# Fitting a minibinder to FlgD

The starting design is an 81-residue helical minibinder set against the bacterial basal-body rod modification protein FlgD. No binder here has been made or tested; structures and binding effects alike are computed.

Target sequence: MSIAGIGTSYGGASSVDSKTSSNGNVENLGMNQFLTLLVAQLEHQDPLNPMNSADFTAQLAQFASVEQLYGMNARLKNIQETLGSQGKQQDLVGLIGKTVKADDNTILVENGKVLSGSYSLKDAANAIVRVYNRAGQEVRTLYNYQSSMGEHRVEWDGRNNAGNRVADGTYTFEVVAVDEKGRNVAADTYVSGEVTGVTYEYGQPYLMIGDRLIRPDDTIVEISKTGTAAN

Starting design: MRKRIREAIRKAFEALLERLRRRARRQGKRIELLEDLDLDELLSDDDPLGALERIRRAAIAAGLTPRYISREFIEAAKEVA

Folding the sequences together gives this model.
């Protein structure tokens, strides 16, 4: 049922998609693909496997499109990593002082101020934003009904569900979006801000956006001049 | 037989968790949520998809986005091969 349930979610690219998407983020093809491939690899390494090769093949049959997508994602990732490795060092200092938008899900609460993030909906949807503390506990649920396609800011006042202010620190958020027909709507999360520096961690350069470290390779989705028309 | 499969799944989930921890560390994120996961407890229900979902949720709460989580899942699958 677990793998079949995942396959049913992919079958939801057809007419049943919207009815089976309530339990999670079906856009996470990497997780489903990992489990499918993990099971396949473990079965291959077990010389006393009671299931024959036909049973193994049948379990993967309904993930045929996932295997195809996995191969395409891996090729795209390799291209992105190659390009990132070759050119990033030379251009990073030039980003200092510019505003970037990065693929990130953090919110900073500092001295009672909330420095929030944003998300982009691929279609109109009802969106739920869940905010988590450092211990991974949900502290706030935000409901944004009838949100249009496109970008939205996370509007969080720094209060938990009981109405009390939360402690200063870094929080994270998750966006779950469902259209009016009950289908999952893809949502990407972002953090935008001025690049304040470049630092070097674990053998790789990182951009500093305030206190956040962002790996610049495939995290930067937009670069713009910081909000002045002229200097 | 089944014992060997459970141990192999545990090793693969250890590899996945270590990749997620490295990613979180590189990005200056909160690694404690990923380090505090107990694989024995996660795998005790014989529900590897449920355990994987708990790992995904912990990674999101730690500050990794779905795109990075998907990348690490794919790379972990390559390493298990």
């Amino acid at each position: 049922m677990s793998i079949a349930g995942i396959g049913t979610s992919y079958g939801g690219a057809s007419s049943v998609d919207s009815k089976t998407s309530s339990n999670g983020n079906v856009e996470n093809l990497g997780m489903n693909q990992f489990l499918t491939l993990l099971v396949a690899q473990l079965e291959h390494q077990d010389p006393l496997n009671p299931m024959n090769s036909a049973d193994f093949t049948a379990q993967l049959a309904q993930f045929a499109s996932v295997e195809q997508l996995y191969g395409m994602n891996a090729r795209l990732k390799n291209i992105q990593e190659t390009l990132g490795s070759q050119g990033k060092q030379q251009d990073l200092v030039g980003l200092i002082g510019k505003t970037v938008k990065a693929d990130d899900n953090t919110i900073l609460v500092e001295n009672g101020k909330v420095l929030s993030g944003s998300y982009s909906l691929k279609d109109a949807a009802n969106a739920i934003v869940r905010v988590y503390n450092r211990a991974g506990q949900e502290v706030r649920t935000l409901y944004n009904y009838q949100s249009s396609m496109g970008e939205h800011r996370v509007e969080w006042d720094g209060r938990n569900n009981a109405g009390n202010r939360v402690a200063d620190g870094t929080y994270t958020f998750e966006v779950v979006a469902v259209d009016e027909k009950g289908r999952n709507v893809a949502a990407d999360t972002y953090v935008s801000g001025e690049v304040t520096g470049v630092t070097y961690e674990y053998g790789q350069p990182y951009l500093m956006i305030g206190d956040r470290l962002i790996r610049p390779d495939d995290t930067i989705v937009e670069i713009s001049k910081t909000g002045t028309a002229a200097n | 037989m089944r014992k060997r499969i459970r141990e192999a799944i545990r090793k693969a989930f250890e590899a996945l968790l270590e990749r997620l921890r490295r990613r979180a560390r590189r990005q200056g994120k909160r690694i404690e949520l990923l380090e505090d996961l107990d694989l024995d407890e996660l795998l005790s229900d014989d529900d590897p998809l449920g355990a994987l979902e708990r790992i995904r949720r912990a990674a999101i709460a730690a500050g990794l986005t779905p795109r990075y989580i998907s990348r690490e899942f794919i790379e972990a699958a390559k390493e298990v091969a």

The binder's Phe13, Leu16, Leu52 and Phe73 gather around Phe34 in a hydrophobic, helical part of the target. Elsewhere, binder Lys29, Arg56 and Arg67 form salt bridges with target Asp104, Glu174 and Asp103, respectively. Each trial makes replacements in the incumbent, the best design so far.

## Trial 1: I5N + I60Q + Y68W

Problem: What happens when two helical isoleucines turn polar and a tyrosine grows into tryptophan?

Solution: The variant is less likely to bind, by the model, and is dropped. Binder Ile5 had touched target Asp46, Ile60 target Glu174, and Tyr68 target Thr219. The variant has no reliable placement, so its contacts cannot identify a culprit.

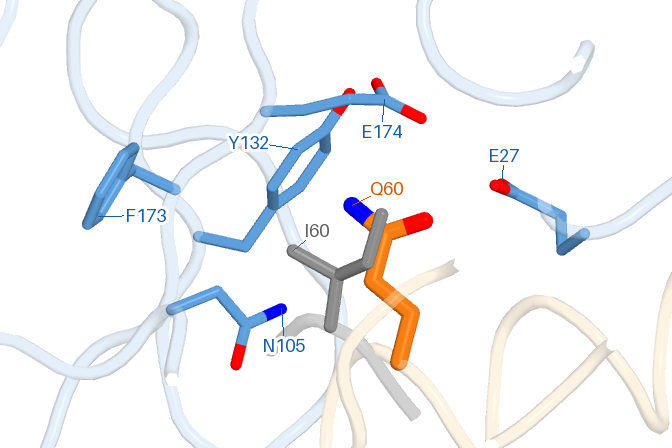
I60Q near target Asn105, Tyr132 and Glu174, with the old side chain gray, the new one orange and target residues blue. Throughout, dashed lines are the polar contacts of just the one model drawn; the discussion ignores those that don't recur across predictions.

## Trial 2: L49Q + S70H

Problem: How does the binder fare with glutamine for leucine in helix 4 and histidine for serine in helix 5?

Solution: It comes out ahead in the prediction and becomes the incumbent. Position 49 gives up target Leu35, but where Ser70 only grazed target Gly30, His70 lies against target Phe63 and Val66. The larger ring may supply useful packing, though the binder also shifts, bringing its Arg26 to target Asp218.

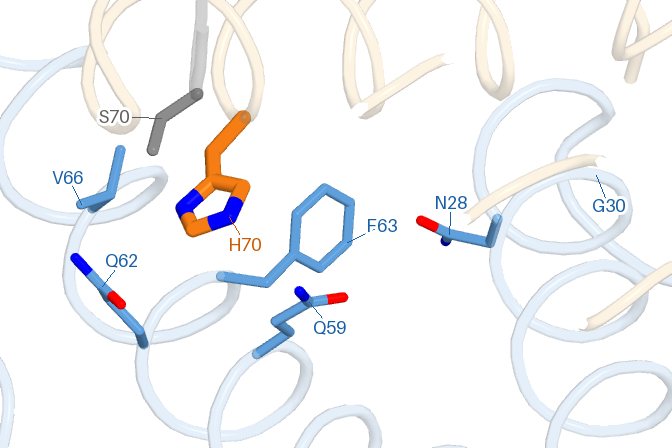
S70H beside target Gly30, Phe63 and Val66.

## Trial 3: P66S + I74V

Problem: What comes of removing a proline and shortening an isoleucine in helix 5?

Solution: The pair is predicted to be helpful and is kept. Binder Ser66 brushes target Glu174, where proline made no lasting contact, and Val74 retains isoleucine's contact with target Phe63. Binder Arg57 gains a salt bridge to target Glu138, which may contribute; the replaced positions explain little.

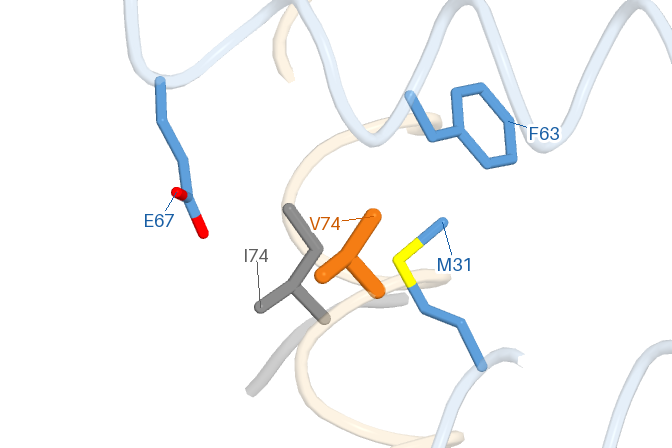
I74V near target Met31, Phe63 and Glu67.

## Trial 4: E53D + R57M + R67K

Problem: Do two charge-preserving swaps and an arginine turned methionine change the prospects?

Solution: By the model, binding is less likely, so the incumbent stays. Binder Asp53 merely skims target Met31, and Lys67 preserves the salt bridges to target Asp103 and Asp188. Met57 still touches target Tyr132 but cannot pair with target Glu138, while binder Thr65 loses target Asp103. These polar losses may be the cost.

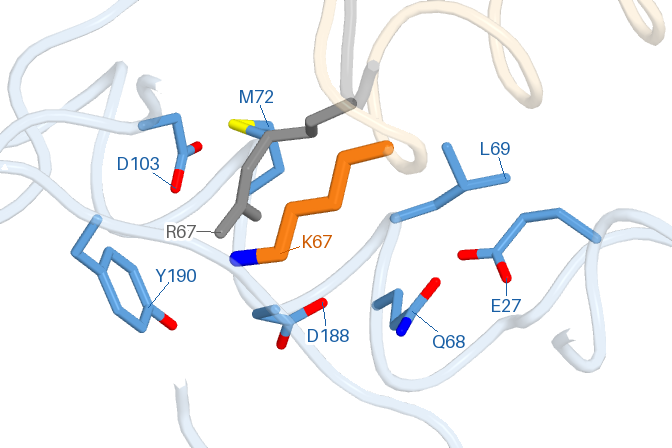
R67K near target Asp103, Asp188 and Tyr190.

## Trial 5: L64F + R67Q

Problem: What follows from an aromatic ring in the loop before helix 5 and a neutral amide just after it?

Solution: The pair is predicted to be harmless, but brings no gain and is not kept. Binder Phe64 retains the backbone hydrogen bond to target Asn105. Gln67 trades salt bridges for hydrogen bonds to target Asp103 and the backbone of target Thr189. In this shifted arrangement, neutral polar contacts appear able to substitute for charge.

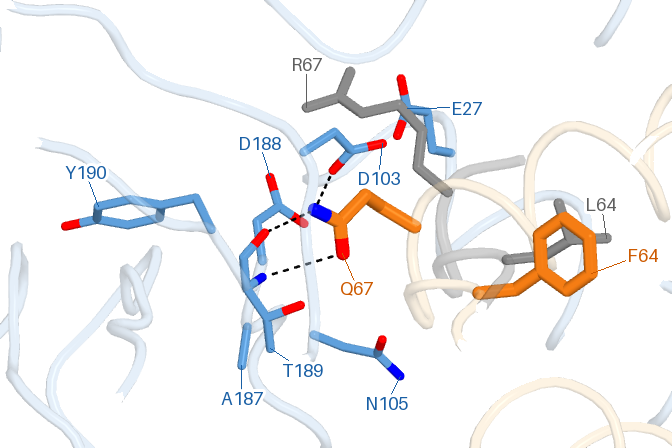
R67Q + L64F near target Asp103, Asn105, Asp188 and Thr189.

## Trial 6: R67K + H70F + F73D

Problem: How does helix 5 respond to a lysine, a phenylalanine and an aspartate together?

Solution: The variant falls far behind in the prediction and is discarded. No dependable arrangement emerges. Binder His70 had rested on target Phe63 and Val66, and Phe73 on target Phe34 and Phe63. Burying aspartate among aromatic rings is a plausible cause, since charge is costly to strip of water, but that replacement is not isolated.

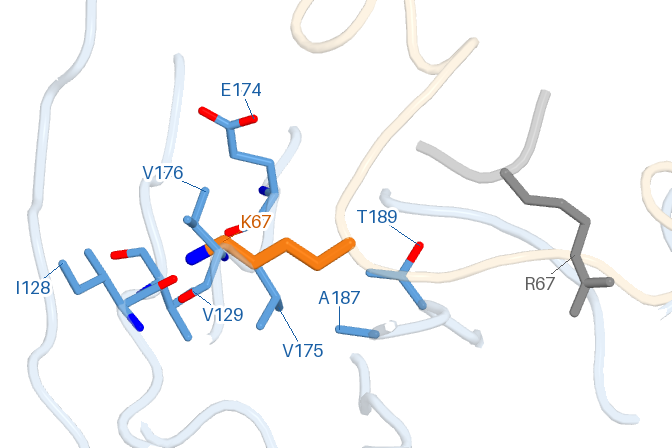
R67K, with the variant laid onto the earlier design's pose, near target Glu174, Val176 and Thr189.

## Trial 7: I5G + Q49L + I60R

Problem: What if helix 1 gains a glycine while helix 4 regains its leucine and takes an arginine?

Solution: The set is predicted to be very harmful and is dropped, with no trustworthy placement. Binder Ile5 and Gln49 had no persistent contacts, whereas Ile60 nestled against target Tyr132 and Glu174, its backbone bonding to target Asn105 and Thr172. Arginine may fit poorly there, or glycine may loosen helix 1.

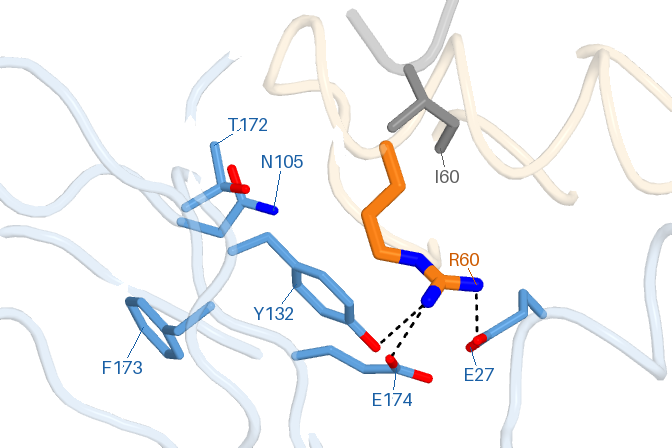
I60R near target Asn105, Tyr132, Thr172 and Glu174.

## Trial 8: R56N + R67A

Problem: What is the effect of shortening and neutralizing an arginine in each of helices 4 and 5?

Solution: Binding becomes much less likely, by the model, and the incumbent stands. Binder Arg56 had paired with target Glu174, and Arg67 with target Asp103 and Asp188. The model cannot settle on a complex without them, suggesting that these acidic sites need polar partners with some reach.

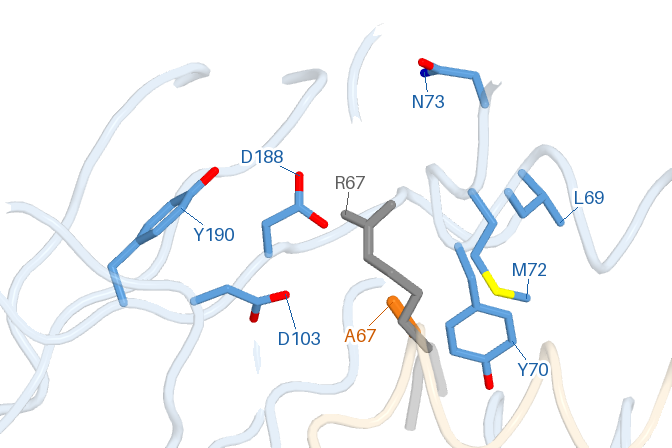
R67A near target Asp103, Asp188 and Tyr190.

## Trial 9: K29R + Q49A + R71E

Problem: What do a longer basic loop residue, a smaller helix 4 residue and a charge reversal in helix 5 do?

Solution: The variant comes out level in the prediction and is not kept. Binder Arg29 maintains the salt bridge to target Asp104, and Ala49 just grazes target Leu35. Position 71 has no stable contact before or after, which may be why reversing its charge is tolerated here.

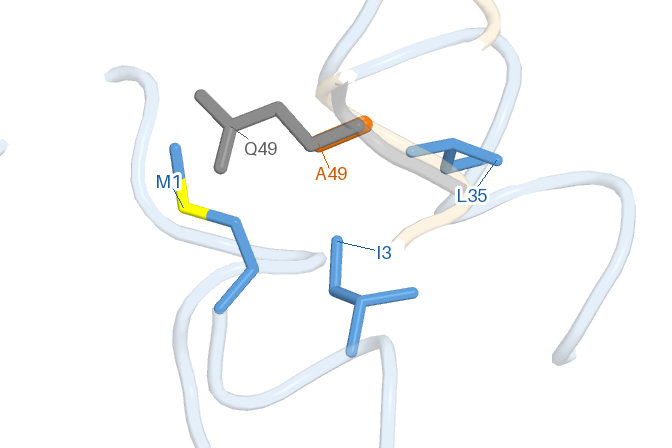
Q49A near target Met1, Ile3 and Leu35, with the old binder laid onto the new pose.

## Trial 10: R2S + R30N + Y68Q

Problem: How does the design fare when two loop arginines and a helix 5 tyrosine become smaller, neutral, polar residues?

Solution: It is more likely to bind, by the model, and takes over as incumbent. Position 2 stays out of contact. Binder Arg30 had crowded the like-charged target Arg134; Asn30 hydrogen-bonds to its backbone instead. As the binder shifts, position 68 leaves target Asp218 and bonds to both side chain and backbone of target Asp103. Relieved repulsion and new hydrogen bonds may both help.

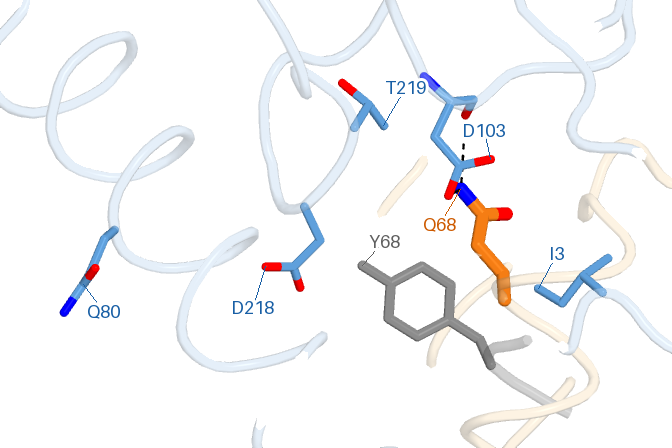
Y68Q near target Asp103, Asp218 and Thr219.

## Trial 11: L33D + L52I + R71Q

Problem: What happens with aspartate in helix 2, isoleucine in helix 4 and glutamine in helix 5?

Solution: The combination is predicted to be harmful and is set aside. Binder Leu33 had covered target Ala135 and Gly136; Asp33 hardly reaches that loop, and binder Asn30 loses its hydrogen bond there. Ile52 keeps target Phe34 but exchanges target Leu35 for Met31, while position 71 stays free. A looser hold on the loop may be responsible.

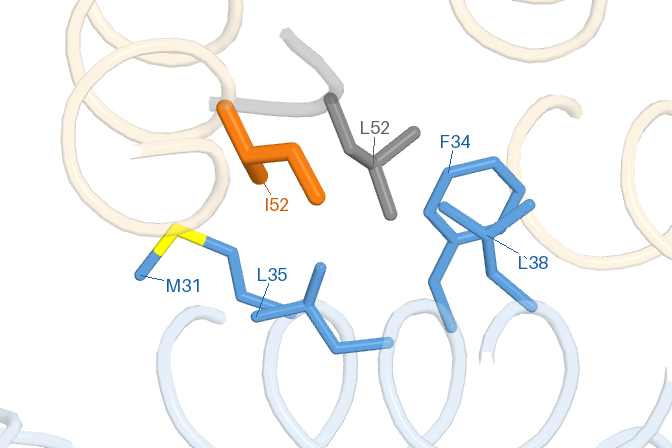
L52I among target Met31, Phe34, Leu35 and Leu38.

## Trial 12: S66N + F73L + E75H

Problem: What does helix 5 make of asparagine for serine, leucine for phenylalanine and histidine for glutamate?

Solution: The prediction puts the variant neither ahead nor behind, so the incumbent remains. Binder Asn66 newly meets target Glu27, and position 75 stays unengaged. Leu73 retains target Met31 and Phe63 and also touches target Phe34, suggesting that this site needs hydrophobic bulk more than a ring.

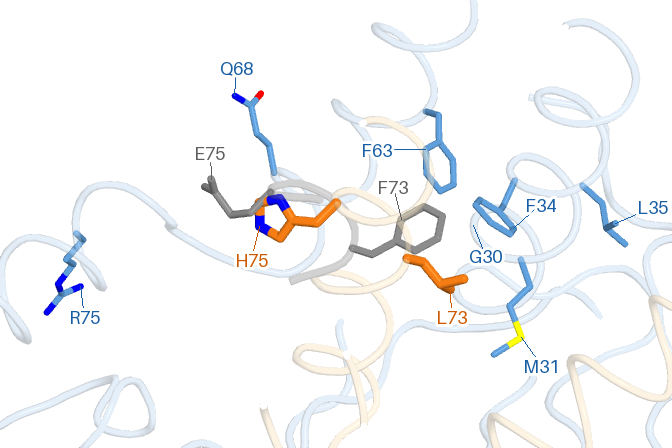
F73L + E75H near target Met31, Phe34, Phe63 and Arg75.

## Trial 13: G28L + L64I + K78M

Problem: What results from placing hydrophobic side chains at two loop positions and late in helix 5?

Solution: The variant moves ahead in the prediction, and all three replacements are kept. Binder Gly28 scarcely reached the target; Leu28 lies against target Glu201, Tyr202 and Tyr206, while binder Arg26 gains a salt bridge to target Asp217 in a shifted complex. Ile64 loses the backbone bond to target Asn105, and Met78 only brushes target Leu60 and Gln68. Leucine covering the tyrosines is the likeliest, though unproven, explanation.

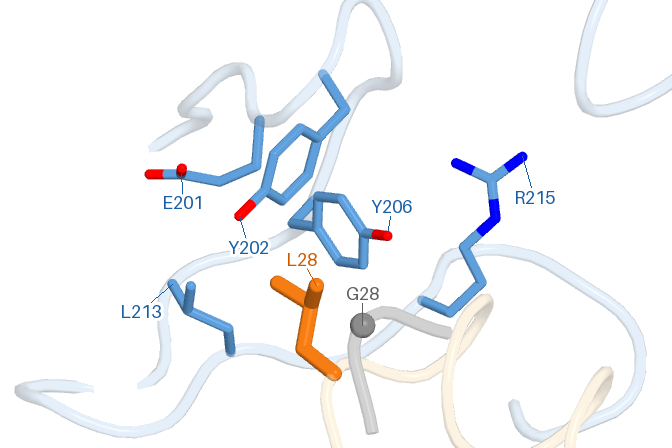
G28L beside target Glu201, Tyr202 and Tyr206.

## Trial 14: N30S + Q68Y + R71D

Problem: What if a loop asparagine shrinks to serine while helix 5 regains its tyrosine and takes an aspartate?

Solution: The model finds the variant far less likely to bind, and it is dropped. Binder Asn30 had bonded to target Arg134 and Gln68 to target Asp103, and Arg71 pairs with target Asp218 in this incumbent. None of their replacements holds a contact. Aspartate may also be repelled by its acidic would-be partner.

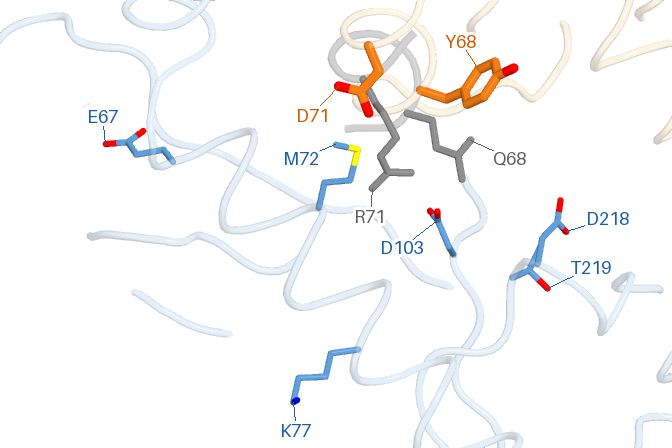
R71D + Q68Y near target Asp103, Asp218 and Thr219.

## Trial 15: A8V + R26W

Problem: How do a valine and a tryptophan in helix 1 affect the design?

Solution: They are predicted to be harmless, without earning a place in the incumbent. Binder Val8 touches target Leu42 more lightly than alanine did. Trp26 forfeits the salt bridge to target Asp217 but keeps the backbone bond to target Tyr206 and spreads over target Arg215, Asp217 and Asp218. Broad packing may offset the lost charge pair.

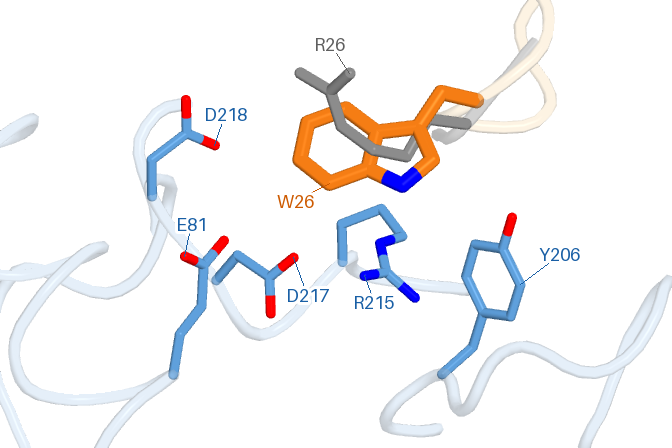
R26W near target Tyr206, Arg215, Asp217 and Asp218.

## Trial 16: T65R + R71N

Problem: What comes of adding an arginine just before helix 5 and removing one within it?

Solution: The variant lands far behind in the prediction and is discarded. Binder Thr65 had fitted against target Asp103, Asp104 and Asn105. Arg65 loses Asn105, and its hydrogen bond moves to the backbone of Asp103. Binder Asn71 loses target Asp218, and Arg67 loses target Tyr190 as the binder shifts. Even beside acidic residues, arginine may be too bulky.

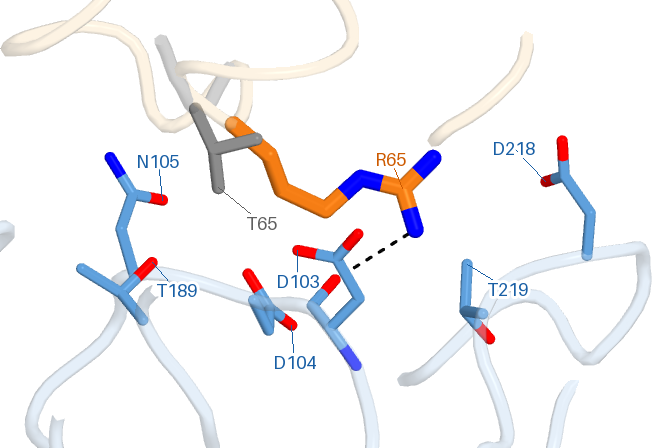
T65R near target Asp103, Asp104 and Asn105.

## Trial 17: R57L + T65Y + V74I

Problem: What follows from leucine in helix 4, tyrosine in the next loop and isoleucine restored in helix 5?

Solution: The predicted effect is very harmful, and the incumbent holds. No convincing placement is found. Binder Arg57 had no regular partner and Val74 touched target Gln68, but Thr65 hydrogen-bonded to target Asp103. A large residue at position 65 is again a suspect, though never tried alone.

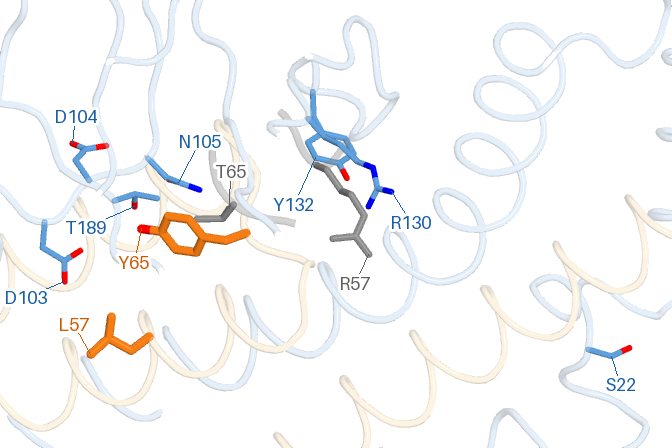
T65Y + R57L near target Asp103, Asn105, Arg130 and Tyr132.

## The final design

The best design comes from trial 13 and carries R2S + G28L + R30N + L49Q + L64I + P66S + Y68Q + S70H + I74V + K78M. It comes out far ahead of the start in the prediction, with a confidently modelled interface.

Final sequence: MSKRIREAIRKAFEALLERLRRRARRQLKNIELLEDLDLDELLSDDDPQGALERIRRAAIAAGITSRQIHREFVEAAMEVA

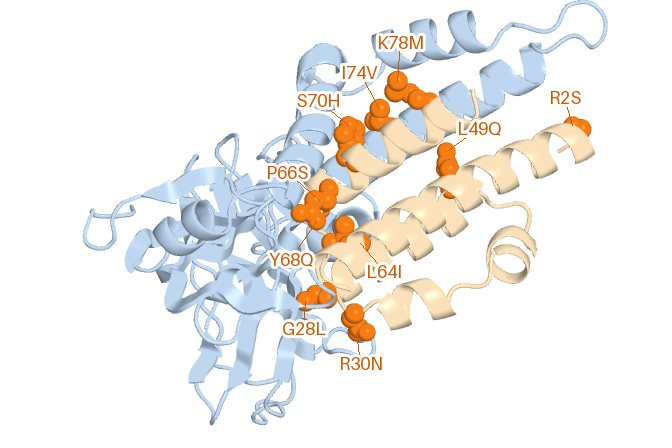
The whole final complex, with the target pale blue, the binder pale orange and side chains that differ from the start as orange spheres.

## What FlgD wants from a binder

The predictions favor hydrophobic cover for the target's Met31, Phe34 and Leu35, supplied by binder Phe13, Leu52, Ile69 and phenylalanine or leucine at 73. They also favor binder Leu28 against target Tyr202 and Tyr206, Leu33 against target Ala135 and Gly136, and Ile60 against target Tyr132.

Around target Asp103, the favored partners are binder Thr65 and Gln68, both hydrogen bonders, with a long polar side chain at 67. Basic binder residues at 29, 56 and 71 suit target Asp104, Glu174 and Asp218, while neutral Asn30 suits target Arg134.

The predictions argue against aspartate at binder positions 33 and 73, bulk at 65, glutamine or arginine at 60, and stripping both Arg56 and Arg67. Since every trial combines replacements, each preference remains an inference.